# Swaps in a minibinder against a PHP-family phosphoesterase

The target is a metal-dependent phosphoesterase of the PHP family, from Cyanophyceae.

Target sequence: MSVNLVPASASFSSLSKTWENAQKQYVESTAMSRSALIQVLQGIDADSCPTSYNFHAHTTKSDGQLDPIALIQQAIAIGLKGLAITDHHTTEGYQIARHWLNHRKSHACKPDNIPSLTLWTGVEINAHLLETDVHILGYAFDPDAPSIYPYLQHHSAPRQNSGAGAVIAAIQNAGGLAVLAHPARYRRPSAELIPEASRLGIDGVEVFYGYRRTNPWYPTPKITEEIQQLAWDYNLLPTCGTDTHGLNLLVRL

Starting binder: SEERRERLEATLAELLAIDRSGLDDEQQEGYDQARQFLEVFLQTFNKNPENADVVIDWVREAMQ

Computed backbone of the complex, before any changes:
């Protein structure tokens, strides 16, 4: 017996109509999605993830175990209000989930079958900050923008293009927000990395993150307090996410 | 609702009754994702019990 949460034959409209609708919706969504995402991020707290918002999760399109449709189905079942799929150096997981979600919304027969979940574009990009390997999350950007294209090739960009400043600018020039992921996981202290990321123009920092692999997931209390203070001091937006790589969107594992 | 939880638990029991070792690699991946989907929803059931029907429908479609 085959157990498959992904339909074998997704049917799309003719390419010309689909392309025109996707271009228009994407342009409007990106511009309004960035402003809407800022408002959402300004309101998140330690209780937001993993059951109300999750802006850090991986699919089989990079190094996660959930198929993109399985991931968004979990997000809907959990009742998430906002989600970003942040695969390494690709938006394929996002594109698959977005097409599935849009198709379901367009053909919903009952109001209670219409998901209330907002899905933003997302990516996780390898970078260098103060000679330290870090990850920079991108949100609400145009995945077709020329500036981000070198970072969506399923591998790290060449060293000359992977400086944090270049990555931040690429995301922002694509209309998005750049965020320093899990700032206390790196070889350098967050108290050194966050001020430099701020100097380079980063938009936010992942304040709410589980550094210990707990079930249930919760942001690590002492580290969260430290990162919140740094985000406040440097006027950075907070984010949250489980950083899920396994089959359970509620935990990091 | 107690009825919804019972239906979810029955659906999970049906899935667990499938012999995973007899499935090919792709089917095993689908099995694991469907199982985890039910378990995740059961863990968060009290937050959104009304989603039970959608969850059951999606799992049953996957089992076909």
């Amino acid at each position: 017996m085959s157990v498959n949460l992904v339909p074998a034959s997704a049917s799309f409209s003719s390419l010309s109509k689909t392309w025109e609708n996707a271009q228009k919706q994407y342009v409007e969504s990106t511009a309004m999605s960035r402003s809407a995402l800022i408002q959402v991020l300004q309101g998140i707290d330690a209780d937001s993830c993993p059951t109300s918002y999750n802006f850090h999760a991986h699919t089989t399109k990079s190094d996660g175990q959930l198929d993109p449709i399985a991931l968004i189905q979990q997000a809907i079942a959990i009742g998430l209000k906002g989600l970003a799929i942040t695969d390494h150096h690709t938006t394929e997981g996002y594109q698959i989930a977005r097409h599935w979600l849009n198709h379901r919304k367009s053909h919903a027969c009952k109001p209670d079958n219409i998901p209330s979940l907002t899905l933003w574009t997302g990516v996780e990009i390898n970078a260098h900050l103060l000679e330290t390997d870090v990850h920079i999350l991108g949100y609400a950007f145009d995945p077709d923008a020329p500036s981000i294209y070198p970072y969506l090739q399923h591998h790290s960009a060449p060293r000359q293009n992977s400086g944090a400043g270049a990555v931040i600018a690429a995301i922002q020039n694509a209309g998005g927000l750049a965020v320093l992921a899990h700032p206390a996981r790196y070889r350098r202290p967050s108290a050194e990395l966050i001020p430099e990321a701020s100097r380079l123009g980063i938009d936010g920092v992942e304040v709410f993150y589980g550094y210990r692999r707990t079930n249930p997931w919760y942001p690590t209390p002492k580290i969260t307090e430290e990162i919140q203070q740094l985000a406040w001091d440097y006027n950075l937006l907070p984010t949250c996410g489980t950083d899920t790589h396994g089959l359970n969107l509620l935990v990091r594992l | 609702s107690e009825e919804r939880r019972e239906r979810l638990e029955a659906t999970l029991a049906e899935l667990l009754a499938i012999d995973r070792s007899g499935l090919d690699d792709e089917q095993q991946e689908g099995y694991d994702q469907a199982r985890q989907f039910l378990e995740v929803f059961l863990q968060t059931f009290n937050k959104n019990p009304e989603n039970a029907d959608v969850v059951i429908d999606w799992v049953r479609e996957a089992m076909q």

Every structure and binding outcome here is predicted by a model, and none is measured.

## T44V + K47R + V59A

Here is what T44V + K47R + V59A does to the starting binder: it raises predicted affinity. Binder Thr44 rests against target Leu250, and valine, with a methyl replacing the hydroxyl, also reaches Ile78, plausibly suiting this greasy patch. Binder Arg47 still touches target Thr51 but lacks lysine's hydrogen bond to its backbone. Position 59 makes no lasting contact either way.

The binder also shifts, and its Gln33 lets go of target Gln65, Leu66 and Leu247. No single swap can take the credit, and all three enter the running best.

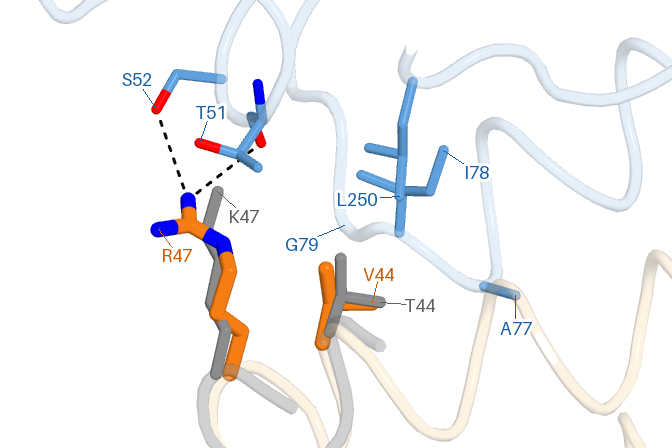
T44V and K47R near target Thr51, Ile78 and Leu250, with old side chains gray, new ones orange and target residues blue. The close-ups each come from a single predicted structure, whose polar contacts are dashed; the discussion ignores those that don't recur across predictions.

## R47Q + N48E + E61D

R47Q + N48E + E61D is predicted to make the design bind far worse. Beforehand, binder Arg47 lies against target Thr51, binder Asn48 grazes target Ala77, Ile78 and Gly79, and binder Glu61 has no steady partner. The mutant cannot be placed reliably, so contacts cannot identify the culprit. The running best stands.

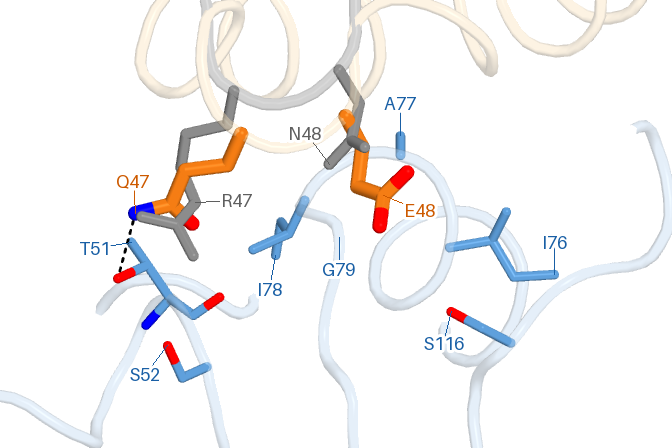
N48E and R47Q near target Thr51, Ala77, Ile78 and Gly79.

## N48V

With N48V, the binder is a stronger predicted hit than the running best. Valine only brushes target Ala77, Ile78 and Gly79, as asparagine does, but binder Val55 regains its contact with target Ala77. The benefit may be indirect, with the altered loop seating the next helix better. Val48 is carried forward.

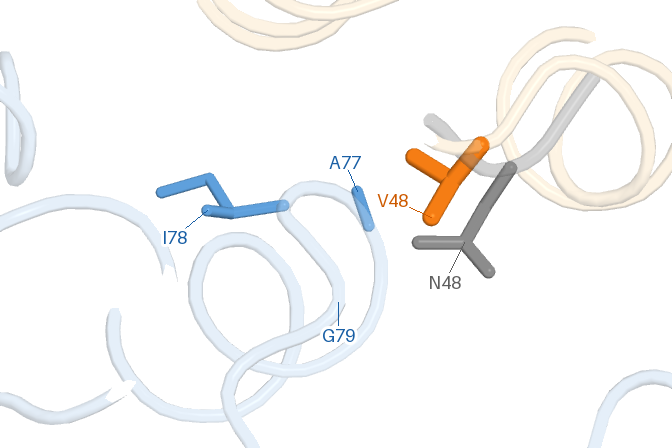
N48V beside target Ala77, Ile78 and Gly79.

## V40F + N51V + W58D

Modelled with the target, V40F + N51V + W58D is seemingly a much weaker binder, and it is dropped. In the running best, Val40 nestles among target Gln74, Ile78, Asn248 and Leu250. Binder Asn51 hydrogen-bonds to the target backbone at Ile76 and Ala77, while binder Trp58 covers target Gln73, Ile76, Trp100 and Arg104. No trustworthy complex emerges; crowding, lost hydrogen bonds or lost aromatic surface could each be responsible.

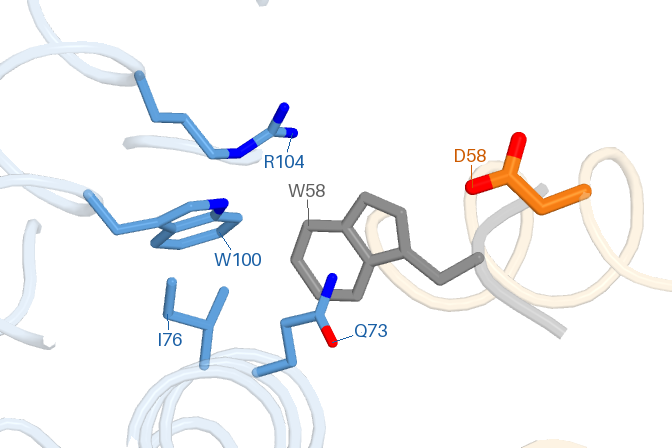
W58D, laid onto the earlier design's pose, with target Gln73, Ile76, Trp100 and Arg104.

## N51Y

There is reason to expect that N51Y makes binding far weaker. Tyrosine leans on target Ile76, Ala77 and Pro115, but asparagine's hydrogen bonds to the target backbone disappear. Added surface apparently cannot replace a small amide that matches the backbone's polar groups. The binder keeps Asn51.

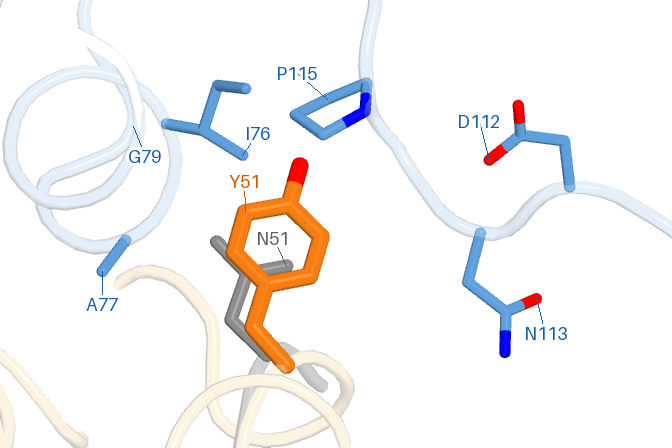
N51Y beside target Ile76, Ala77 and Pro115.

## V55A

V55A sharply lowers predicted affinity. Binder Val55 reaches from the third helix to target Ala77, whereas alanine makes no steady contact. Because the target offers only a methyl group here, the binder probably has to supply the reach. Val55 stays.

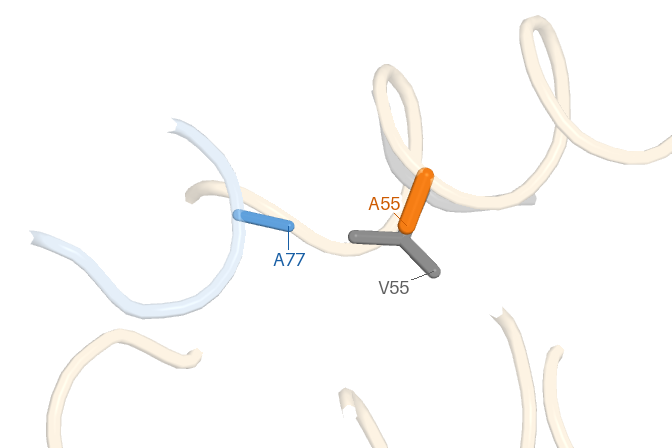
V55A opposite target Ala77.

## Q36Y + V44L + E50Q

Q36Y + V44L + E50Q makes the design bind far worse in the model, and it is set aside. Binder Gln36 originally touches target Leu247 and hydrogen-bonds to its backbone, binder Val44 meets target Leu250, and binder Glu50 has no lasting contact. Extra bulk at 36 or 44 may push the second helix away, but the mutant's placement is too uncertain to tell.

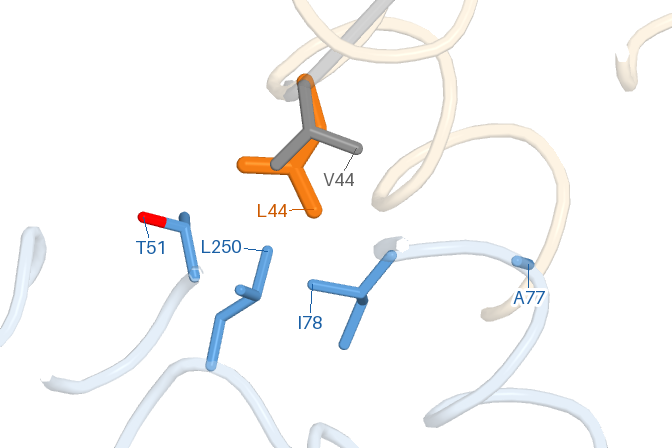
V44L, superimposed on the earlier design's pose, near target Ile78 and Leu250.

## F37L

The binder with F37L is a stronger computed hit than the running best. Phenylalanine contacts target Gln73 and Gln74, while leucine keeps only Gln74. The contacts alone do not explain the gain, though a smaller side chain may fit more easily against this target helix. Leu37 joins the running best.

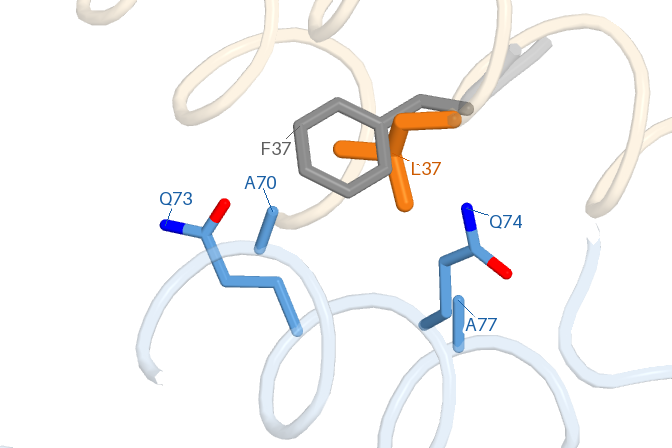
F37L facing target Ala70, Gln73, Gln74 and Ala77.

## Q43R

The modelled Q43R mutant appears to be a far weaker binder. Binder Gln43 lies against target Leu250, and with arginine no dependable binding arrangement is found. A longer, charged side chain may be hard to accommodate beside that hydrophobic residue. Gln43 is retained.

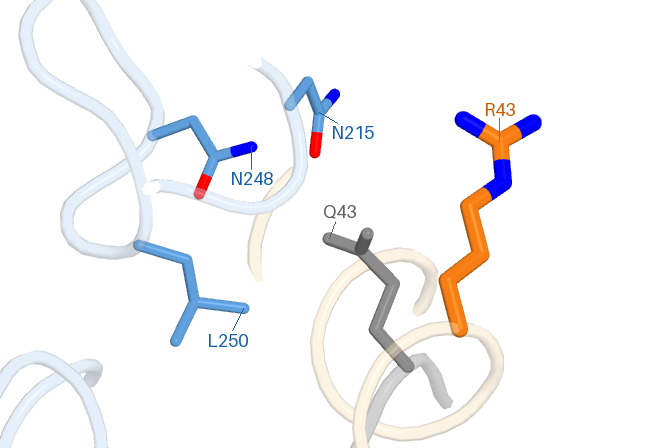
Q43R, laid onto the earlier design's pose, near target Asn215, Asn248 and Leu250.

## L37R + V44F + V55A

We can expect L37R + V44F + V55A to weaken binding greatly. Binder Leu37, Val44 and Val55 contact target Gln74, Leu250 and Ala77, respectively, and the mutant has no credible placement. V55A is already damaging alone, so we cannot separately judge the charge at 37 or the ring at 44. None is kept.

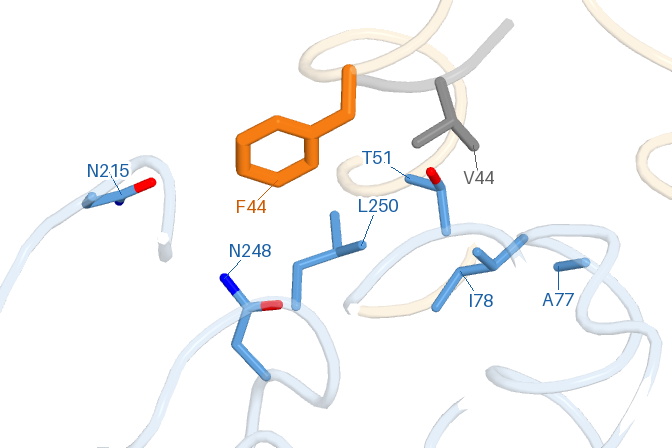
V44F, overlaid on the earlier design's pose, near target Thr51, Ile78 and Leu250.

## Q33R + V40T + N51E

Q33R + V40T + N51E lowers computed affinity steeply. Binder Gln33 touches target Ala70; arginine instead forms a salt bridge with Asp67 and a hydrogen bond to the Gln65 backbone. Binder Thr40 retains valine's contacts with target Ile78 and Leu250 and hydrogen-bonds to Asn248, but loses Gln74. Binder Glu51 gives up asparagine's backbone bonds and merely skims target Ile76 and Arg104.

That last loss echoes N51Y, although it is not isolated here. Attractive new polar contacts do not guarantee a better design, and the running best is unchanged.

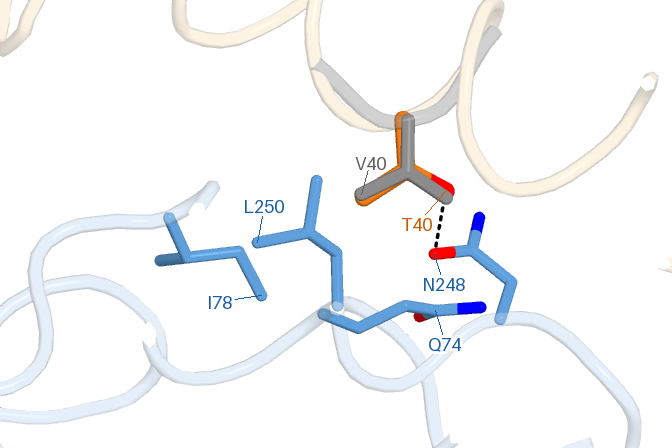
V40T among target Gln74, Ile78, Asn248 and Leu250.

## Q36F + Q43K + R47K

The prediction for Q36F + Q43K + R47K is much worse binding. Before the swaps, binder Gln36 and Gln43 rest on target Leu247 and Leu250, and binder Arg47 now hydrogen-bonds to the backbone of target Thr51. The new contacts cannot be assigned with confidence. Positive charge at 43 and a ring at 36 both recall earlier losses, but neither is tested alone here. The mutant is discarded.

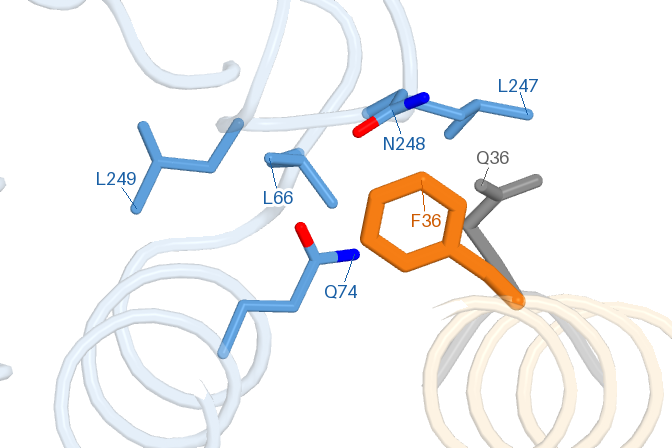
Q36F, laid onto the earlier design's pose, near target Leu66, Leu247 and Asn248.

## L37F + N51Q + V54L

With L37F + N51Q + V54L, the binder is a far weaker predicted hit than the running best. Restoring phenylalanine at 37 trades target Gln74 for Gln73. Binder Gln51 keeps the hydrogen bond to target Ile76 but loses that to Ala77, and binder position 54 moves its glancing contact from target Arg104 to Ile76. Even a slightly longer amide may fit poorly at 51, though this mutant also undoes a helpful swap. It is not adopted.

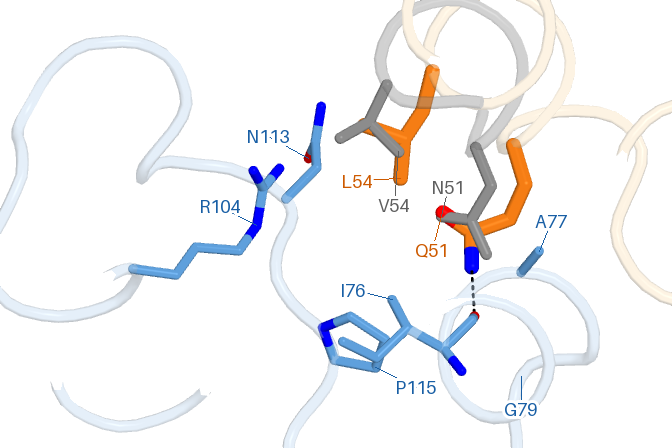
N51Q and V54L near target Ile76, Ala77 and Arg104.

## V44E

As modelled, the V44E mutant looks like a much weaker binder. Valine sits against target Leu250, while the glutamate version finds no convincing position on the target. The likely problem is the cost of removing water from a carboxylate at a hydrophobic patch. The binder keeps Val44.

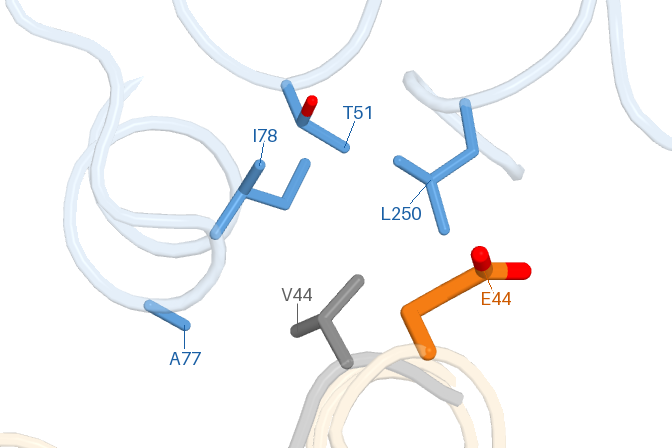
V44E, superimposed on the earlier design's pose, near target Ile78 and Leu250.

## Q36A

There are grounds to expect that Q36A makes binding stronger. Alanine touches target Leu247 as glutamine does, so the long polar side chain seems dispensable. Elsewhere, binder Arg47 gains a hydrogen bond to target Ser52, perhaps because trimming position 36 lets the helix settle. Ala36 enters the running best.

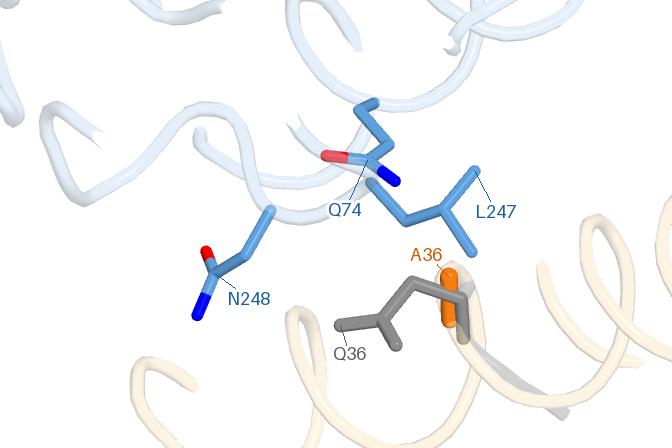
Q36A beside target Gln74, Leu247 and Asn248.

## Q43R on the Ala36 background

Q43R, made in this new background, again cuts predicted affinity severely. Binder Gln43 now hydrogen-bonds to target Asn248 besides touching Leu250, and the arginine mutant again cannot be positioned reliably. The repeat suggests that this site prefers a neutral amide to a long cation. Gln43 stays.

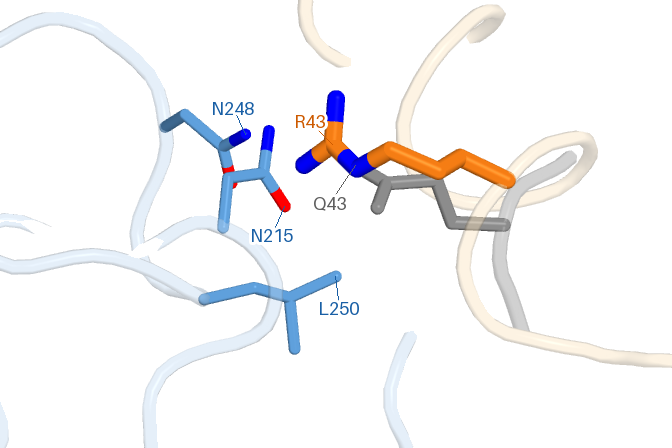
Q43R, overlaid on the earlier design's pose, with target Asn215, Asn248 and Leu250.

## What this target wants

The overall best carries Q36A + F37L + T44V + K47R + N48V + V59A. Its interface is confidently modelled, and it is predicted to bind far better than the start.

Final binder: SEERRERLEATLAELLAIDRSGLDDEQQEGYDQARALLEVFLQVFNRVPENADVVIDWAREAMQ

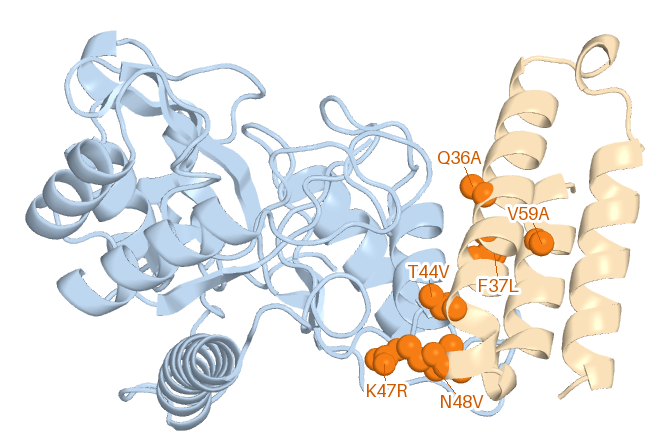
The whole final complex, with the target pale blue, the binder pale orange and side chains that differ from the start as orange spheres.

Along the binder's second helix, the predictions favor modest nonpolar side chains: Ala36 against target Leu247, Leu37 against target Gln74, and Val40 and Val44 over target Ile78 and Leu250. Valine is also preferred at loop position 48, and at 55, where it joins the untested binder Phe41 on target Ala77. Binder Trp58 supplies a broad surface against target Gln73, Ile76 and Trp100, although neither it nor Val40 is ever swapped alone.

Among the binder's polar residues, the predictions most clearly favor short or medium neutral amides: Asn51 for the target backbone at Ile76 and Ala77, and Gln43 for target Asn248. Binder Arg47 adds hydrogen bonds to target Thr51 and Ser52, and binder Gln33 to target Gln65.

The single swaps argue against arginine at 43, glutamate at 44, tyrosine at 51 and alanine at 55. With less certainty, the combined swaps also warn against extra bulk at 36, 40 and 44, and against the other replacements tried for Asn51.